The target is the 40S ribosomal protein S10 from Microsporidia.

Target sequence: MLIPTPNKYKIKRRLLEKKALLLEDTVLGNHRDLEIPNLQLKVFMKTMISHGYVQKVHIWRHSYFLLTSLGESRLREELVFTDEGMANQEASAAVA

Starting minibinder: QSREEALQIIARRPAAMEVMAEDYAEKVRERRPGEAERFRRLFLRALQNGDVRRAEEIYRRYLQ

Predicted complex (target, then binder):
Amino acid sequence: MLIPTPNKYKIKRRLLEKKALLLEDTVLGNHRDLEIPNLQLKVFMKTMISHGYVQKVHIWRHSYFLLTSLGESRLREELVFTDEGMANQEASAAVA
Amino acid sequence: QSREEALQIIARRPAAMEVMAEDYAEKVRERRPGEAERFRRLFLRALQNGDVRRAEEIYRRYLQ
Repeated sequence: MLIPTPNKYKIKRRLLEKKALLLEDTVLGNHRDLEIPNLQLKVFMKTMISHGYVQKVHIWRHSYFLLTSLGESRLREELVFTDEGMANQEASAAVA
Repeated sequence: QSREEALQIIARRPAAMEVMAEDYAEKVRERRPGEAERFRRLFLRALQNGDVRRAEEIYRRYLQ
């Protein structure tokens, strides 16, 4: 499944900000806070687990995805460069 | 992985504890708006103390 680059970016930023992300046990609808389809989140987190960037913990009909030390370092490097580009794009869109 | 093991993993990570407490407090707010902050504090305190049995008791009281 192909996940839009802006959505991948939102997920990565949220992981760095909160160090954890909650996902309900559903593939239907959108994540309440991120407004990204739950299916896209689920698929993306599966990749993050495979790389060792995220640890999944399941409890009470929800999954928590916890950012590992490796994942934090990797995403921080990735997003320092990209954040400047995305921040400029968001500011330009707001002004336009 | 048992429920107790899951809660212990979360209790070892301050940021995860805060995220979990806030997420479930929002669910409490939907049912009992005036009690969400009390739930958040009690639940977070239990996790901070490593008292996962207490944290589960608080969850059941407010969300079941």

Every structure and binding outcome here comes from prediction, not measurement.

The first trial changes the binder's tyrosine 59 to isoleucine, in helix 4, where the ring lies against the target's Trp60. Compared with the starting design, predicted binding is equivalent, and the replacement is not kept. Isoleucine still reaches Trp60, which suggests that this contact does not need an aromatic ring.

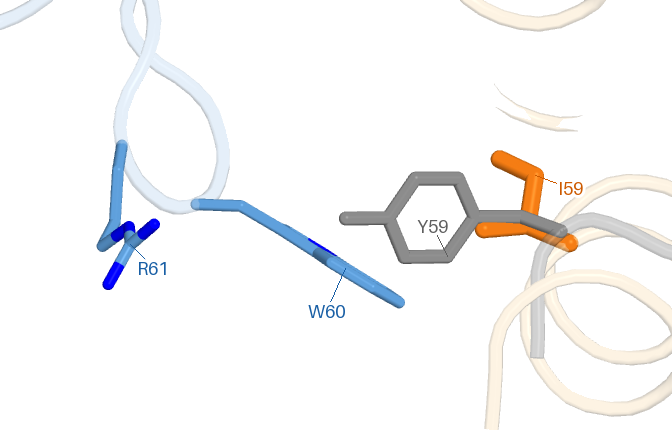
Tyrosine 59 to isoleucine beside the target's Trp60 and Arg61, with the old side chain gray, the new one orange and target residues blue. In every panel, a dashed line is a polar contact in that particular model; the description keeps to bonds found in a majority of the models.

Next comes arginine 13 to glutamine, in the binder loop after helix 1. The arginine hydrogen-bonds to the target's Gln55 and leans on its Leu66. For this variant the modelled strength of binding persists, and arginine stays. Glutamine loses the hydrogen bond and only grazes Leu66, so those contacts seem to contribute little at this stage.

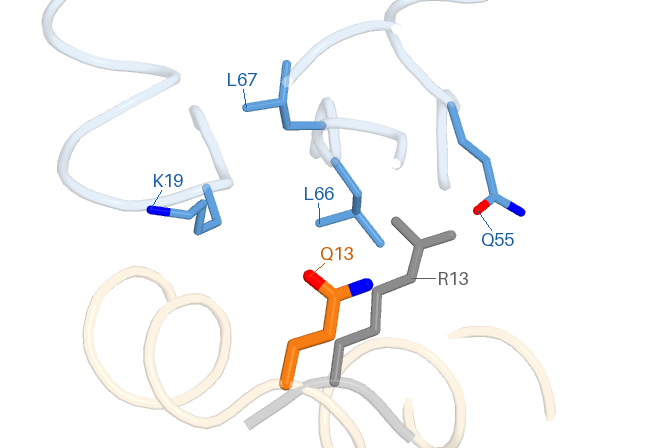
Arginine 13 to glutamine, with the target's Lys19, Gln55, Leu66 and Leu67.

In binder helix 2, the third trial changes aspartate 23 to histidine. The aspartate touches the target's Leu22 and sits near its Asp33. With this replacement, the binder is predicted to bind better, and it becomes the best design so far. Histidine keeps Leu22 and settles against the target's His62, forming a hydrogen bond. The gain probably comes from exchanging repulsion between carboxylates for a favorable polar contact.

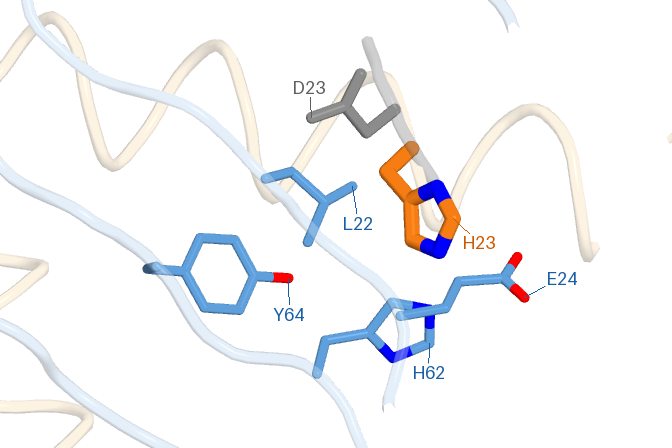
Aspartate 23 to histidine, with the target's Leu22, Glu24, His62 and Tyr64.

A turn earlier in that helix, the replacement is valine 19 to methionine. Valine only brushes the target's Ala20, Leu22 and Tyr64. This binder is expected to bind more avidly than the best design so far, and methionine is carried forward. It lies along the target strand at Ala20, Leu21 and Leu22, where a long, flexible nonpolar chain can plausibly cover surface that valine hardly reaches.

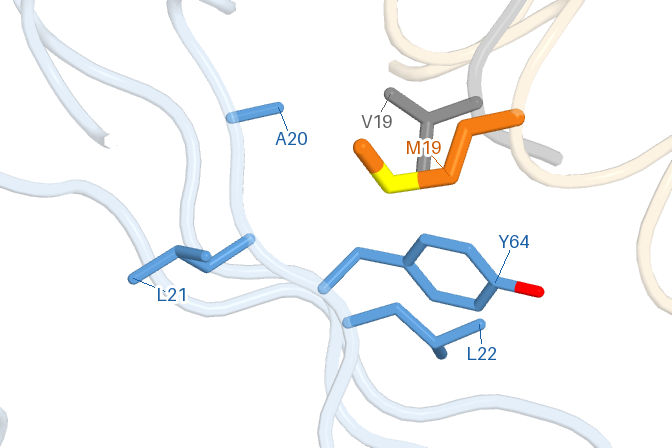
Valine 19 to methionine, with the target's Ala20, Leu21, Leu22 and Tyr64.

Also in helix 2, the fifth trial takes tyrosine 24 to phenylalanine. The tyrosine rests on the target's Trp60 and hydrogen-bonds to that residue's backbone and to target His62. Against the best design so far, computed binding is stronger, and the replacement is kept. Phenylalanine contacts Trp60 and His62 without hydrogen bonding. Perhaps the hydroxyl's bonds do not repay the cost of removing it from water.

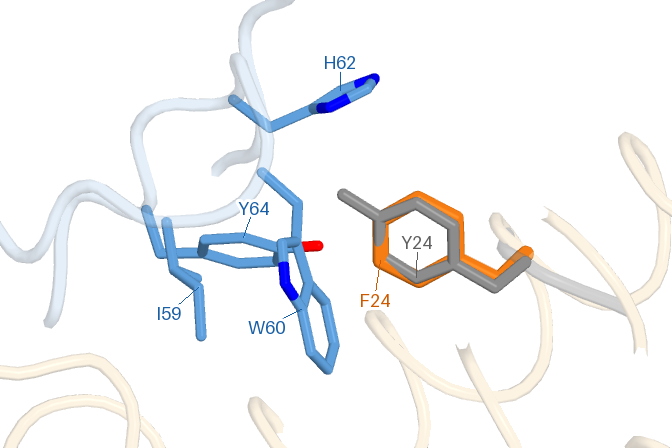
Tyrosine 24 to phenylalanine, with the target's Ile59, Trp60, His62 and Tyr64.

Over in binder helix 1, isoleucine 9 to phenylalanine alters a contact with the target's Val57. The predicted strength of binding shrinks sharply, so isoleucine stays. Phenylalanine still meets Val57, while the binder's Lys27 ends up near the target's like-charged Arg32. The ring may fit poorly, but the local contacts do not explain so large a loss.

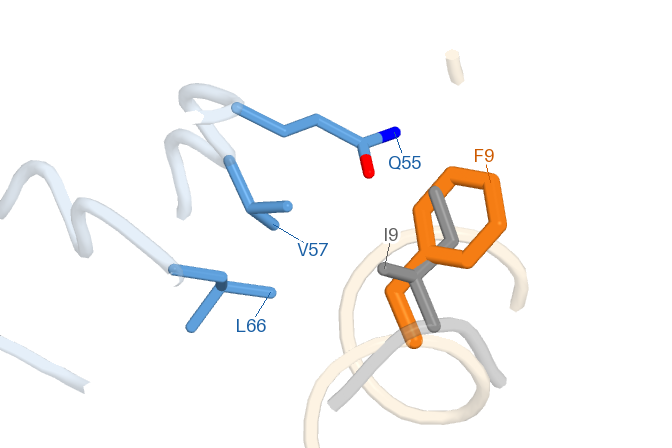
Isoleucine 9 to phenylalanine, with the target's Gln55, Val57 and Leu66.

The seventh trial pairs isoleucine 10 to threonine, in helix 1, with glutamate 56 to leucine, in helix 4. The isoleucine sits against the target's Val57 and Tyr64, the glutamate against its Trp60. If both are made, the binder is predicted to bind far worse, and neither is kept. Leucine retains Trp60, but threonine loses Tyr64 and scarcely reaches Val57. I suspect the lost nonpolar contact at position 10, although the pair cannot be separated.

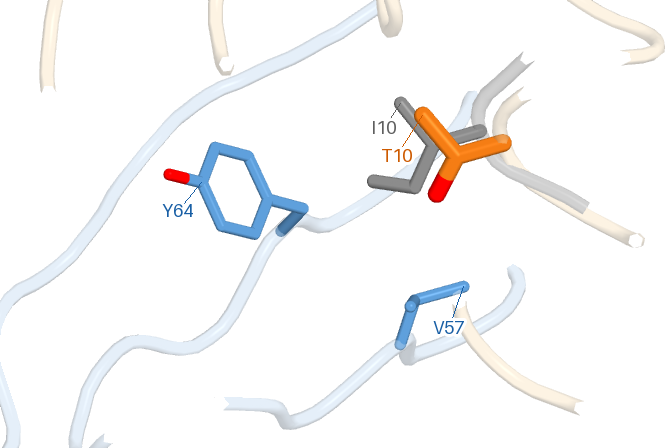
Isoleucine 10 to threonine, with the target's Val57 and Tyr64.

Back in helix 2, lysine 27 to arginine changes a binder residue that forms a salt bridge with the target's Glu24. The variant is expected to bind about as avidly as the best design so far, which stands. Arginine loses the bridge and lies near the target's Arg32. Since even that costs little, charge pairing here seems a minor part of the interface.

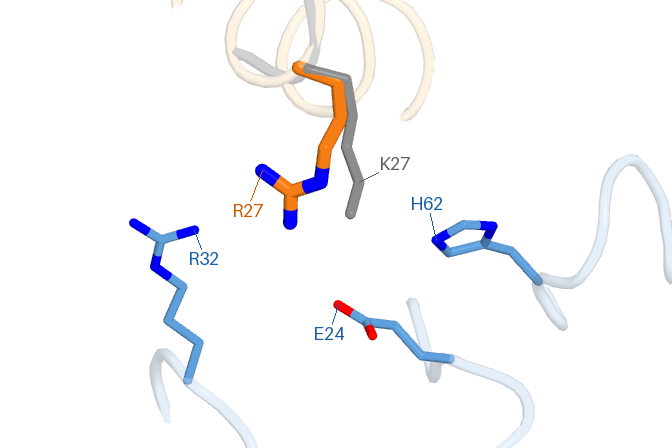
Lysine 27 to arginine, with the target's Glu24, Arg32 and His62.

The ninth trial takes leucine 7 to phenylalanine, where binder helix 1 meets the target's Ile59 and Trp60. Relative to the best design so far, modelled binding is much weaker, and leucine remains. Phenylalanine touches the same residues, so the contacts offer no explanation; possibly the rigid ring is the wrong shape for the space.

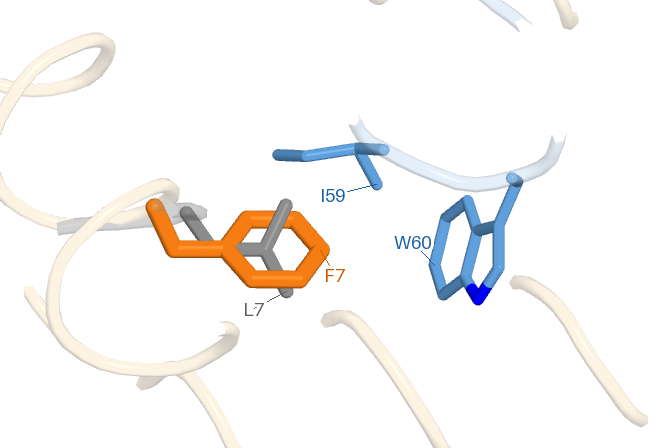
Leucine 7 to phenylalanine, with the target's Ile59 and Trp60.

Helix 2 then receives alanine 16 to tyrosine together with lysine 27 to histidine. The alanine lightly touches the target's Ala20 and Leu66, and the lysine pairs with its Glu24. The computed strength of binding falls steeply, and both are discarded. Tyrosine lies against the target's Lys19, Ala20 and Leu66, while histidine loses the bridge and only skims its Arg32 and His62. Meanwhile the binder's Ile10, Arg13 and Met19 lose target Val57, Leu66 and Leu22, respectively. The bulky tyrosine may be displacing its neighbors, though it is not tested alone.

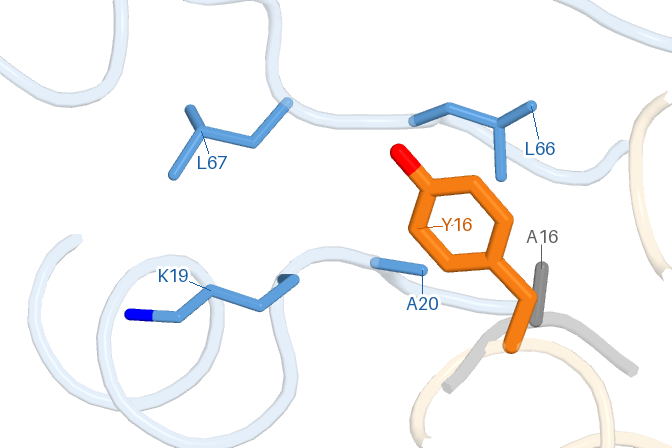
Alanine 16 to tyrosine, with the target's Lys19, Ala20, Leu66 and Leu67.

The eleventh trial combines methionine 19 to valine with histidine 23 to tyrosine. Methionine covers the target's Ala20 through Leu22; histidine touches its Leu22, Glu24 and His62, hydrogen-bonding to the last. With both made, the binder is predicted to bind much worse, and the pair is dropped. Valine meets target Ala20 and Tyr64 but neither leucine, while tyrosine keeps Leu22 and the His62 bond. Given the fourth trial, shortening residue 19 probably explains some of the loss, though tyrosine may add to it.

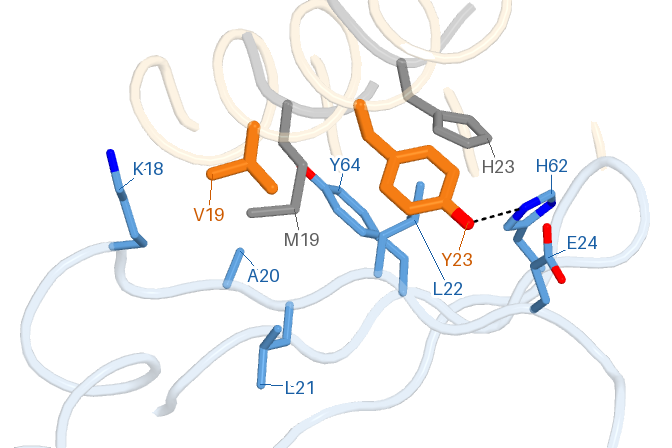
Methionine 19 to valine and histidine 23 to tyrosine, with target residues including Ala20, Leu21, Leu22, His62 and Tyr64.

Next, still in helix 2, come alanine 15 to glutamate and phenylalanine 24 to asparagine. The alanine just reaches the target's Lys18 and Lys19, and the phenylalanine rests on its Trp60 and His62. This binder is expected to bind more avidly than the best design so far, and both replacements are carried forward. Glutamate lies against both lysines, asparagine only grazes Trp60, and the binder's Ile10 and Met19 gain target Leu66 and Tyr64, respectively. A negative charge should suit the lysines, although no salt bridge appears, and a smaller residue 24 may let the helices settle differently. Neither replacement can take the credit alone.

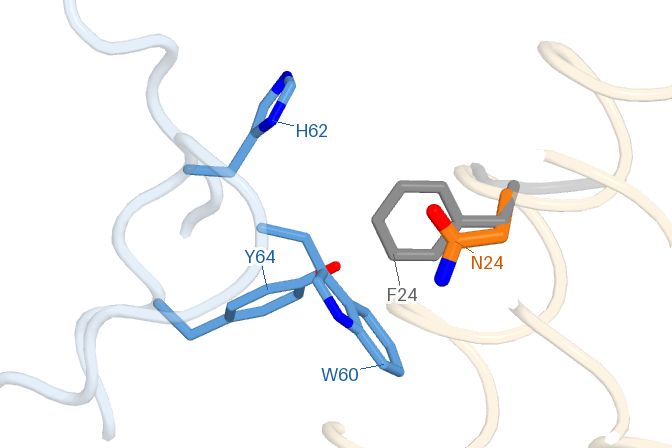
Phenylalanine 24 to asparagine, with the target's Trp60, His62 and Tyr64.

The thirteenth trial changes glutamate 15 to tyrosine, at that contact with the target's Lys18 and Lys19. Set against the best design so far, predicted binding is weaker, so glutamate stays. Tyrosine keeps Lys19 and picks up target Ala20 but loses Lys18, supporting the idea that this basic patch prefers an acidic partner.

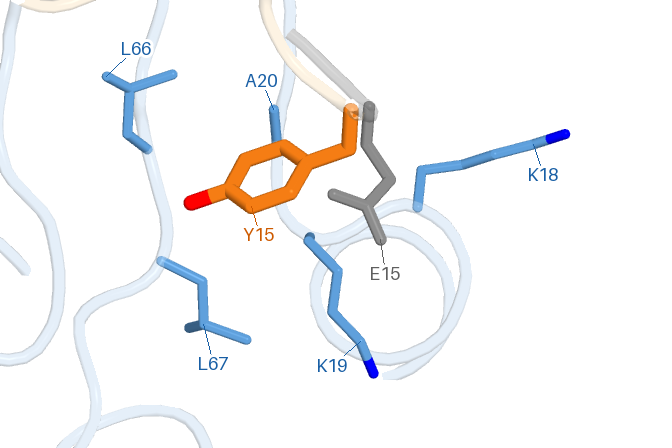
Glutamate 15 to tyrosine, with the target's Lys18, Lys19, Ala20, Leu66 and Leu67.

In binder helix 4, tyrosine 59 to tryptophan enlarges the ring that touches the target's Trp60. The modelled strength of binding holds about steady, and tyrosine is retained. Tryptophan makes the same contact, as isoleucine does in the first trial, so this position apparently accepts quite different hydrophobic shapes.

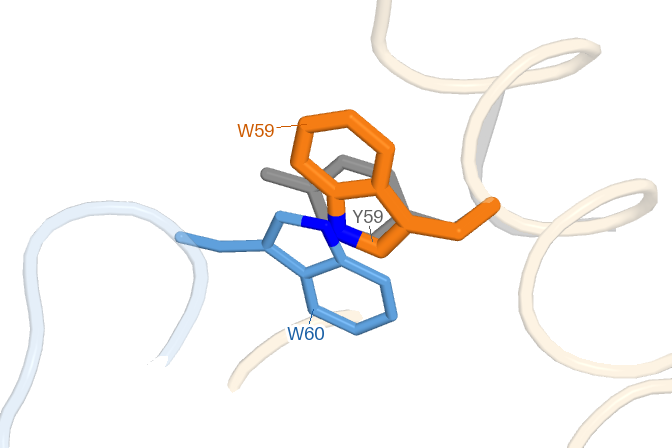
Tyrosine 59 to tryptophan, with the target's Trp60.

The fifteenth trial joins methionine 19 to glutamate with histidine 23 to glutamine. Methionine now touches the target's Ala20, Leu21, Leu22 and Tyr64, and histidine its Leu22 and His62. If these are made, the binder is predicted to bind far worse, and neither is adopted. Glutamate contacts target Lys18 and Ala20, abandons the leucines and Tyr64, and comes near target Asp33. Glutamine keeps Leu22 but hydrogen-bonds to Asp33 instead of His62. Lost hydrophobic contact and charge repulsion at position 19 are likely causes, though glutamine may share the blame.

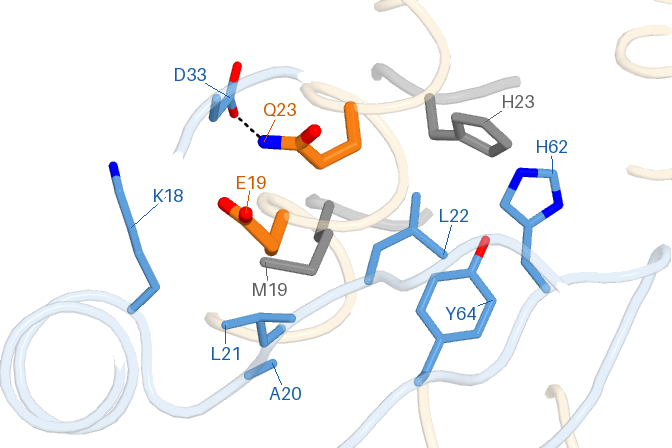
Methionine 19 to glutamate and histidine 23 to glutamine, with target residues including Lys18, Ala20, Leu22, Asp33 and His62.

Histidine 23 to asparagine is then made alone, at the binder's contact with target Leu22 and His62. The variant is expected to bind about as avidly as the best design so far, and histidine stays. Asparagine keeps Leu22 and the hydrogen bond to His62, suggesting that a neutral hydrogen-bonding group matters more here than the ring.

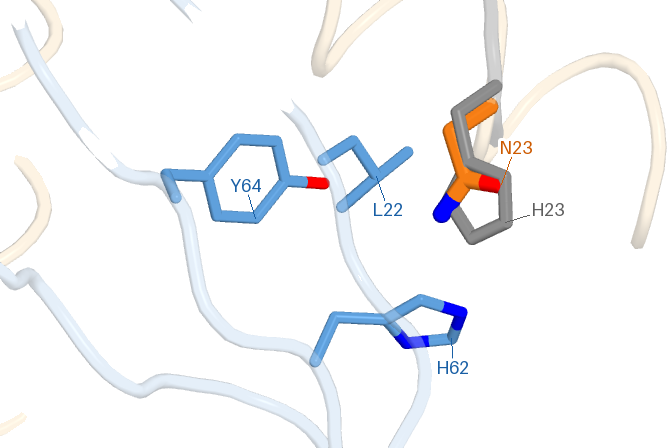
Histidine 23 to asparagine, with the target's Leu22, His62 and Tyr64.

The seventeenth trial couples arginine 3 to lysine, in helix 1, with methionine 19 to valine. Arginine lies across the target's Ile59 and Trp60, and methionine across its Ala20, Leu21, Leu22 and Tyr64. Compared with the best design so far, computed binding is weaker, and neither is kept. Lysine holds only Ile59, and valine only Ala20 and Tyr64. Losing the leucines fits the earlier valine results, but losing Trp60 could also matter.

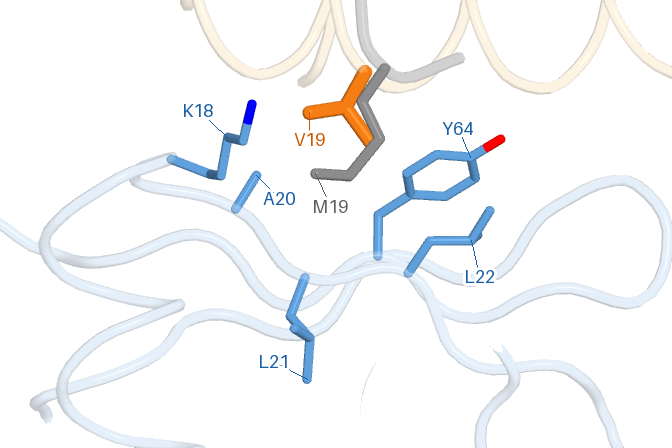
Methionine 19 to valine, with the target's Lys18, Ala20, Leu21, Leu22 and Tyr64.

The best design overall comes from the twelfth trial and carries alanine 15 to glutamate, valine 19 to methionine, aspartate 23 to histidine and tyrosine 24 to asparagine. It is predicted to bind far better than the start, with a confidently modelled interface.

Final sequence: QSREEALQIIARRPEAMEMMAEHNAEKVRERRPGEAERFRRLFLRALQNGDVRRAEEIYRRYLQ

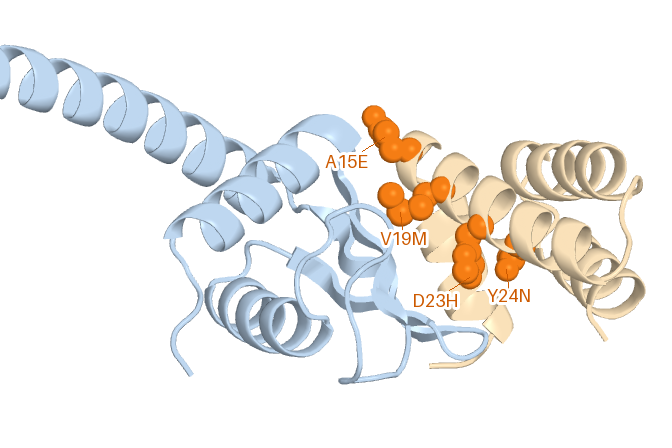
The whole final complex, with the target pale blue, the binder pale orange and side chains that differ from the start as orange spheres.

For this target, the predictions favor nonpolar side chains fitted closely to its strands. In binder helix 1, that means aliphatic Leu7, Ile9 and Ile10 over the surface formed by target Val57, Ile59, Trp60, Tyr64 and Leu66. In helix 2, it means a long hydrophobic residue such as Met19 reaching target Ala20 through Leu22. Around these, they favor a neutral hydrogen-bonding residue at binder position 23, facing target His62, and glutamate at 15, beside target Lys18 and Lys19. Binder positions 13, 27 and 59 appear more tolerant, and 24 need not be aromatic, at least alongside Glu15. They disfavor phenylalanine at binder position 7 or 9, tyrosine at 15, valine at 19 and aspartate at 23. On the weaker evidence of paired replacements, they also argue against a small polar residue at 10, bulk at 16 and negative charge at 19.